# Side-chain replacements in a minibinder against arsenate reductase

The site on this Bacillales arsenate reductase posed a problem of polar recognition. Its loops and helices present arginines, small hydroxyl-bearing residues and few hydrophobic groups, so a binder must compensate for the water it strips from them. An 82-residue helical minibinder was varied against this surface, each variant being compared with the parent, the best design up to that point. All structures and binding effects described here were predicted by computation, and none was measured.

Target sequence: MIFYTHPSCTSCRKTKEWLNRHGIPYEERHIFRDPPSPDELKEMFRLTTEGTDELLSKRSQVFKSLDIDIENLRFTELLDLLHREPRLLRRPIITYGDHLIVGYDREALEVLLALA

Starting binder: RTLKEIISILKRELRAAKNSAEAKAAFIARYKEMRDEGFDQDDVDDLLLFGHFTLMELAAQGRYKEADVDKIMEEIVDYVLQ

The predicted pose of the binder on its target:
């Protein structure tokens, strides 16, 4: 289980506390110091069910300031952009086998607990 | 005030802060303004992110140790989540 997180993120703190309280082991990745590689991002997007918007922080001031037309990017260009500017990613991100959890999502975390 | 204006004010206050206590006070003041005006948690997380990056810039300039920045941010997140 990989937990992509950042210390100044409240949803990340809530998720980390939930995982620790339930004794769930995880590998912690600092999403900005050690951003997901393009290959790791490609796997995350494969696991989405609603499309690319599941992983994108479109409401953030970083996204708004870039004024990017995501719909006109090639997929490889999108992967490279997100690796270079991980602030565009939603936080936290958990990957575990075929499971993807984005943000603090207690229902998804409870499903994950049943698997562990 | 807009989120962009509040973040700009925080950045300025952090650059003017003489020590960790003043930096924390600036964060808390901007957070309280946002809470009182009904900003949501995503907006608060943007405040924390931009403030954190500003402190990291100041640490790179020798104003703080990286451990001091980590401690400041941990205390601010604790305050926001209480």

## 1. D70Y

Asp70, in binder helix 4, had no steady target contact. The D70Y variant was expected to bind far more tightly than the starting design, and it became the parent. Tyr70 packed against target Pro7 and Arg33 and hydrogen-bonded to His30 and Arg33, while binder Asp43 gained a salt bridge to target Arg59. The long, hydroxyl-tipped aromatic probably reached a patch that aspartate could not.

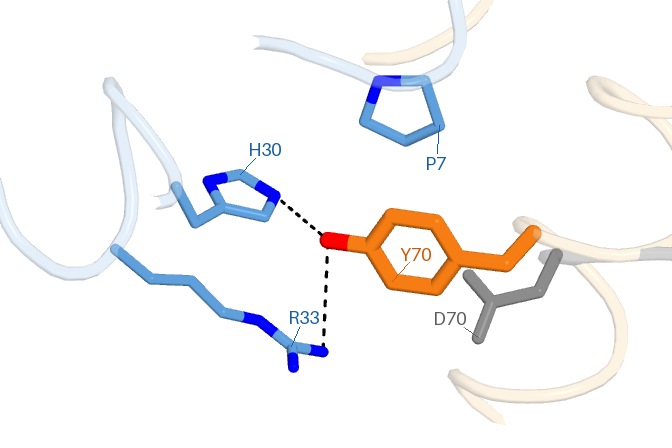
D70Y beside target Pro7, His30 and Arg33, with the old side chain gray, the new one orange and target residues blue. Dashes in these pictures mark polar contacts in a single prediction; a bond that most other predictions lack is treated as absent in the text.

## 2. Q41A

Gln41, in binder helix 3, packed against and hydrogen-bonded to target Thr10. Introduced into the parent, Q41A was predicted to be neutral and was not kept. Ala41 made no steady contact, suggesting that the glutamine contributed little.

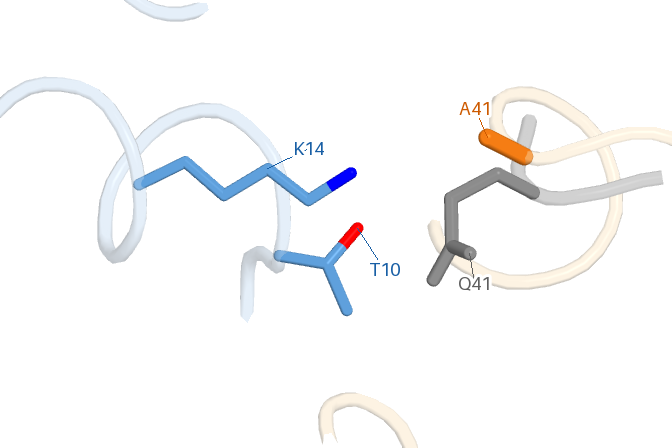
Q41A with target Thr10 and Lys14.

## 3. L81F

Leu81, in binder helix 4, lay against target Thr10, Arg13 and Lys14. L81F gave what was predicted to be a far poorer binder. The variant could not be placed reliably on the target, perhaps because the rigid ring did not fit where leucine had.

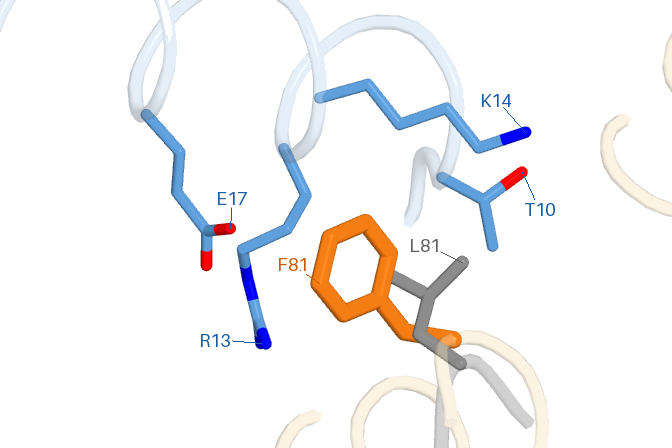
L81F with target Thr10, Arg13, Lys14 and Glu17.

## 4. Q41E

Q41E replaced the binder amide that bonded to target Thr10 with a carboxylate. The prediction flagged no clear change in affinity, and the parent stood. Glu41 formed a salt bridge with target Lys14 instead, apparently an even trade.

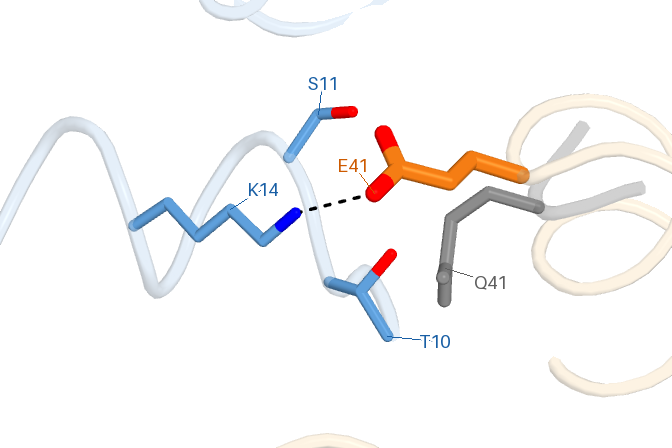
Q41E with target Thr10, Ser11 and Lys14.

## 5. F53L

Phe53, in binder helix 3, rested on target Phe32 and Arg87. The F53L variant was expected to bind far more weakly than the parent. Leu53 only grazed Arg87, and binder Asp42 and Tyr70 also lost contacts. Leucine probably lacked the reach and flat face needed to cover both target residues.

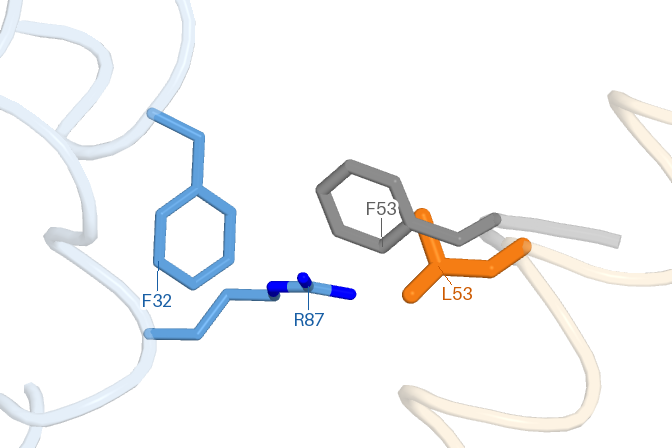
F53L with target Phe32 and Arg87.

## 6. D45Y

Asp45, in binder helix 3, touched target Cys9 and hydrogen-bonded to the backbone and side chain of Thr10. In this binder, D45Y was a large predicted setback. No dependable binding geometry emerged, plausibly because a bulky ring could not occupy the place of a small carboxylate.

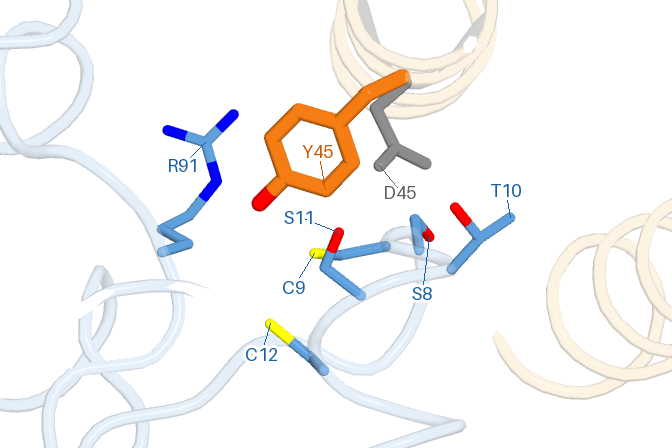
D45Y laid onto the parent's pose, with target Ser8, Cys9, Thr10, Ser11, Cys12 and Arg91.

## 7. L48V

Leu48, in binder helix 3, packed against target Ser8. L48V made for a much poorer binder in the prediction. Val48 still touched Ser8, and contacts were gained elsewhere, so the contacts did not explain the loss. The lower helix propensity of a β-branched residue may have contributed.

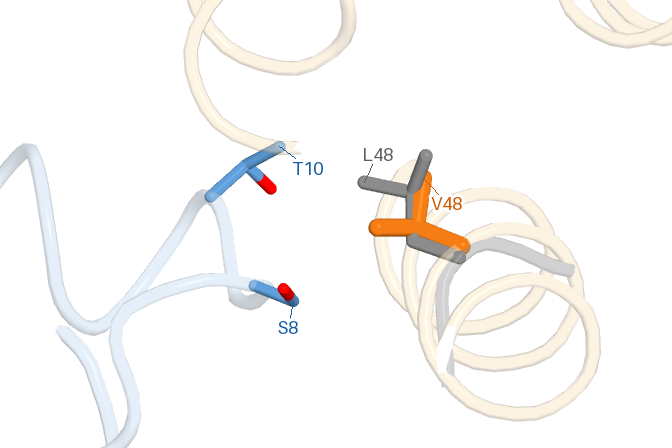
L48V with target Ser8 and Thr10.

## 8. F53M

F53M put a flexible thioether in place of the binder ring lying on target Phe32 and Arg87. It was flagged as a predicted affinity loss. Met53 kept the packing against Arg87 but not Phe32, which may explain why it fell short of phenylalanine yet cost less than leucine.

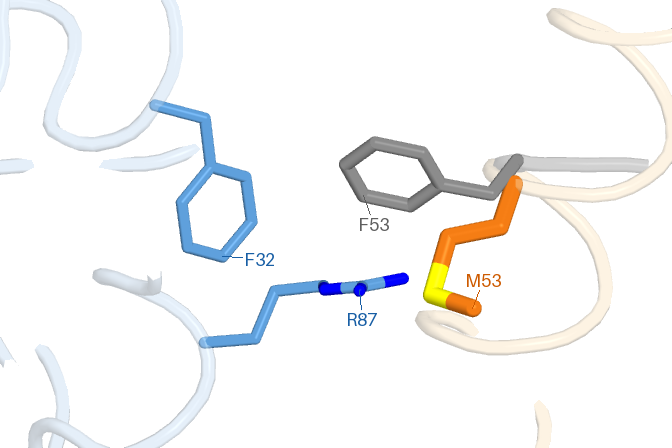
F53M with target Phe32 and Arg87.

## 9. D42E

Asp42, in binder helix 3, formed a salt bridge with target Arg59. Tighter binding was expected of the D42E variant, which became the parent. Glu42 kept the bridge and also packed against the arginine, probably thanks to its extra methylene.

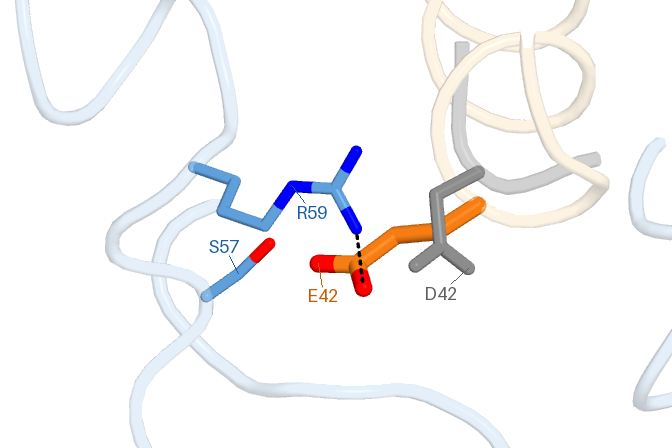
D42E with target Ser57 and Arg59.

## 10. M73S

Met73, in binder helix 4, touched target Ser8. Introduced here, M73S was a predicted improvement and was carried forward. Ser73 still met Ser8, and binder His52 switched its hydrogen bond from Ser8 to target His6. The backbones of binder Leu48 and Glu74 gained bonds to target Ser8 and Arg13, respectively. The smaller residue may have let the chains settle closer.

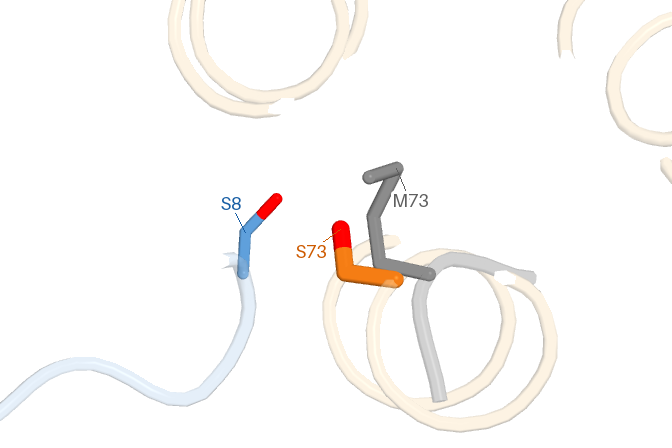
M73S with target Ser8.

## 11. F50N

Phe50, in binder helix 3, lay against target Gln61 and Val62. F50N was modelled as a better binder and became the parent. Asn50 merely brushed Gln61, and binder Ile7 lost its packing there. The contacts did not account for the gain, although the ring may have crowded this edge.

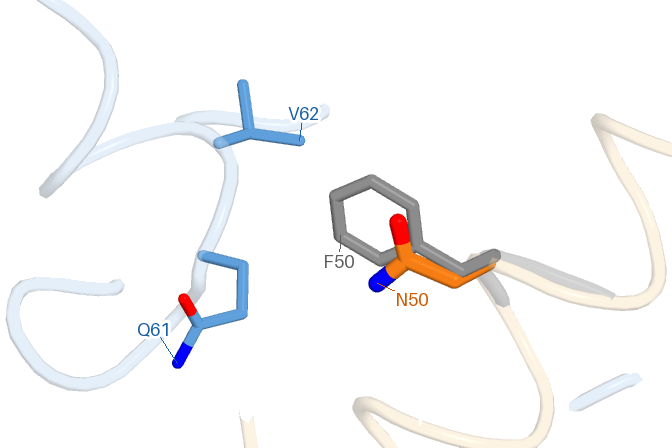
F50N with target Gln61 and Val62.

## 12. D43E

Asp43, in binder helix 3, was salt-bridged to target Arg59. D43E registered as neutral for computed affinity and was not adopted. Glu43 retained the bridge and added packing, so charge seemed to matter more than length here.

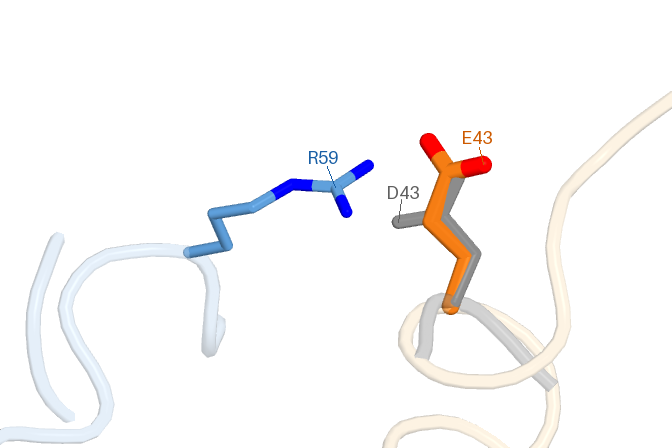
D43E with target Arg59.

## 13. E74D

Glu74, in binder helix 4, hydrogen-bonded through its backbone to target Arg13. The E74D variant was expected to bind about as tightly as the parent, which was retained. Asp74 kept that bond and added a salt bridge, possibly redundant because binder Asp78 already paired with the same arginine.

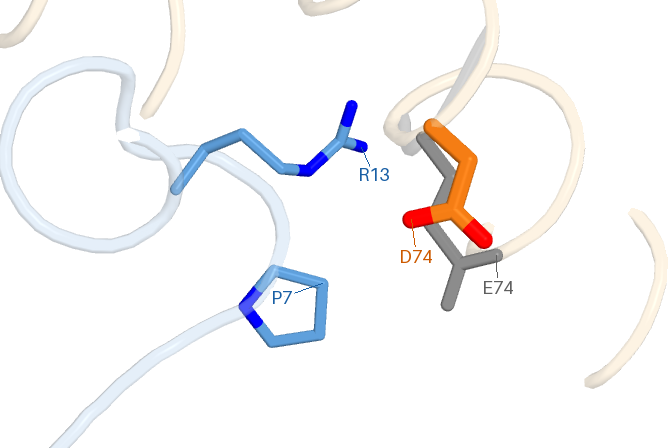
E74D with target Pro7 and Arg13.

## 14. F27M

Phe27, in binder helix 2, made no lasting target contact. In this position, F27M was a neutral change for predicted binding and was not kept. Met27 likewise stayed off the target, the probable reason for the indifference.

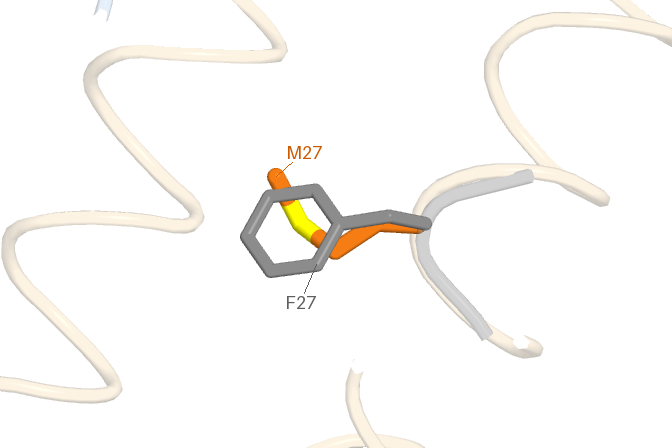
F27M, with no target residue close enough to be drawn.

## 15. D45T

Binder Asp45 by now bonded to the backbones and side chains of target Thr10 and Ser11, besides touching Cys9. D45T gave a poorer predicted binder. Thr45 held on to Cys9 and Thr10 but not Ser11, and neighbouring contacts rearranged. A neutral hydroxyl presumably could not satisfy this cluster of hydrogen-bond donors as a carboxylate did.

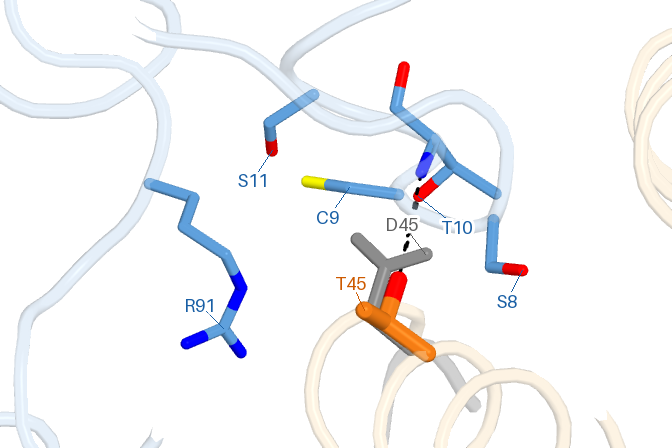
D45T with target Ser8, Cys9, Thr10, Ser11 and Arg91.

## 16. L48T

In this parent, binder Leu48 bonded through its backbone to target Ser8. The prediction flagged L48T as an affinity loss. Thr48 packed against Ser8 and bonded to its backbone, and binder Gln41 gained contacts with target Lys14. As with valine, the contacts offered no explanation, and β-branching within the helix remained a possible cause.

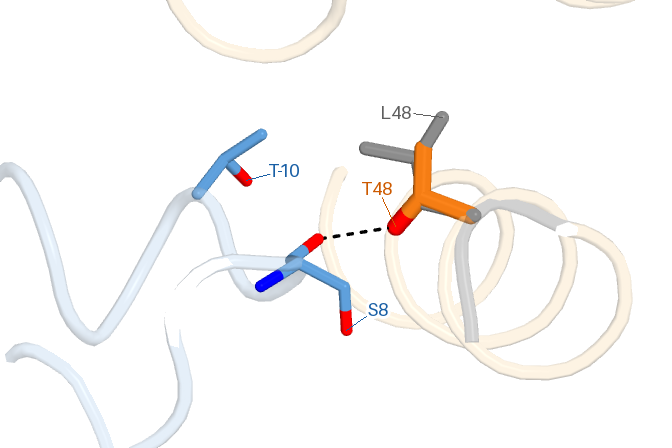
L48T with target Ser8 and Thr10.

## 17. L49F

Leu49, in binder helix 3, sat against target Phe32 and Arg87. Weaker binding was expected of the L49F variant. Phe49 kept both partners and also reached target Arg91, so lost contacts were not the cause. The ring may have fitted awkwardly next to binder Phe53.

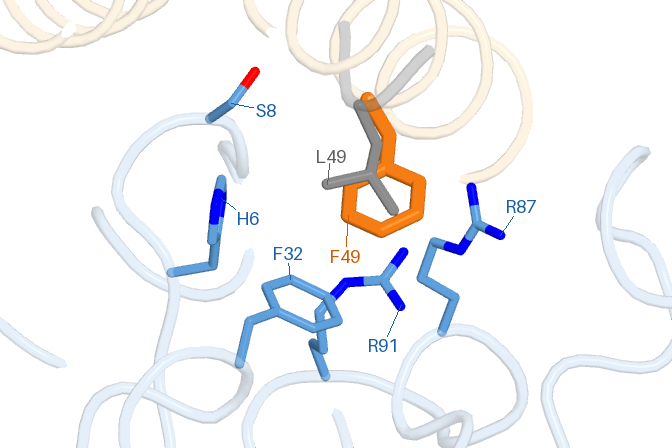
L49F with target His6, Ser8, Phe32, Arg87 and Arg91.

## 18. L3Y

Leu3, in binder helix 1, made only glancing contact with target Gln61. Placed in the parent, L3Y was a large setback for predicted binding. Tyr3 packed against Gln61, which did not explain the result. Its bulk might have disturbed the binder's fold or approach.

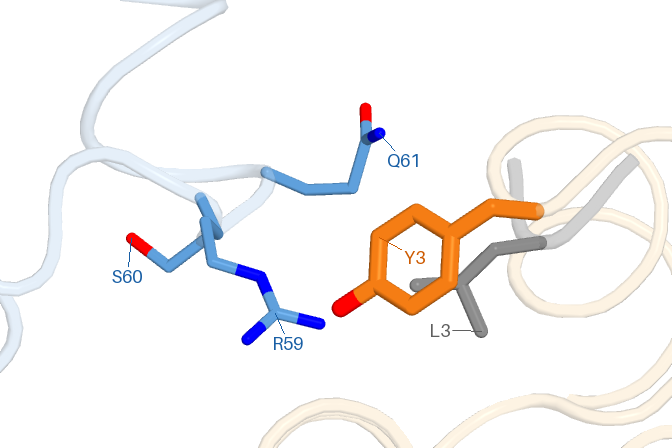
L3Y with target Arg59, Ser60 and Gln61.

## 19. D45I

D45I exchanged the binder carboxylate bonded to target Thr10 and Ser11 for a branched hydrocarbon. The result was modelled as a far poorer binder. Ile45 only skimmed target Cys9, Thr10, Ser11 and Arg91, and binder Gln41, Glu42 and Leu48 lost polar contacts. A side chain unable to hydrogen-bond probably loosened the whole region.

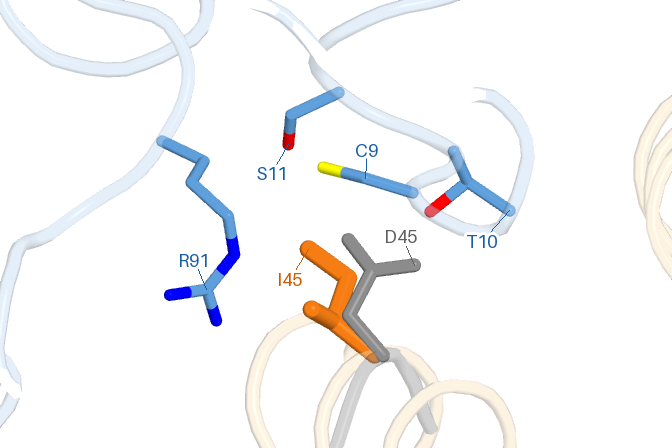
D45I with target Cys9, Thr10, Ser11 and Arg91.

## What the target wants from a binder

The best design was D42E/F50N/D70Y/M73S. It was predicted to bind far better than the starting design, and its interface was modelled with confidence.

Final binder: RTLKEIISILKRELRAAKNSAEAKAAFIARYKEMRDEGFDQEDVDDLLLNGHFTLMELAAQGRYKEADVYKISEEIVDYVLQ

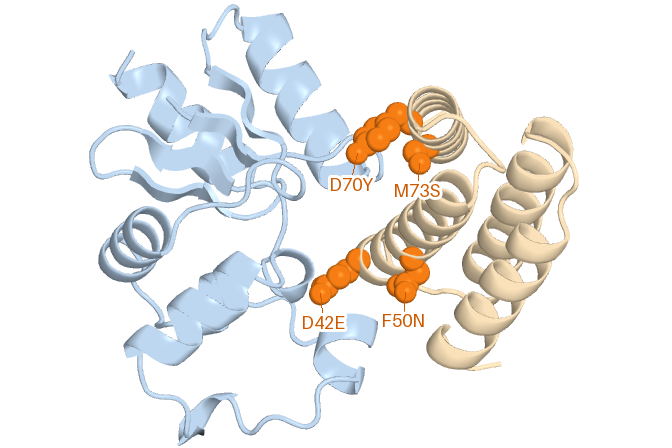
The final complex, with the target pale blue, the binder pale orange and side chains that differ from the start as orange spheres.

The predictions favored an interface carried by binder helices 3 and 4. Position 45 called for aspartate to accept hydrogen bonds from target Thr10 and Ser11. Binder Phe53 and Leu49 suited the patch formed by target Phe32 and Arg87, and binder Tyr70, reaching target Pro7, His30 and Arg33, gave the largest gain. Acidic binder residues surrounded target Arg59, with glutamate preferred at 42 and either acid serving at 43. The smaller, polar Asn50 and Ser73 were favored over the binder's original hydrophobic residues, while positions 27, 41 and 74 tolerated the replacements tried.

The predictions argued against removing the binder's carboxylate at 45 or its ring at 53, placing β-branched residues at 48, and enlarging leucine to an aromatic at 3, 49 or 81. Added contacts alone were an unreliable guide to better predicted binding.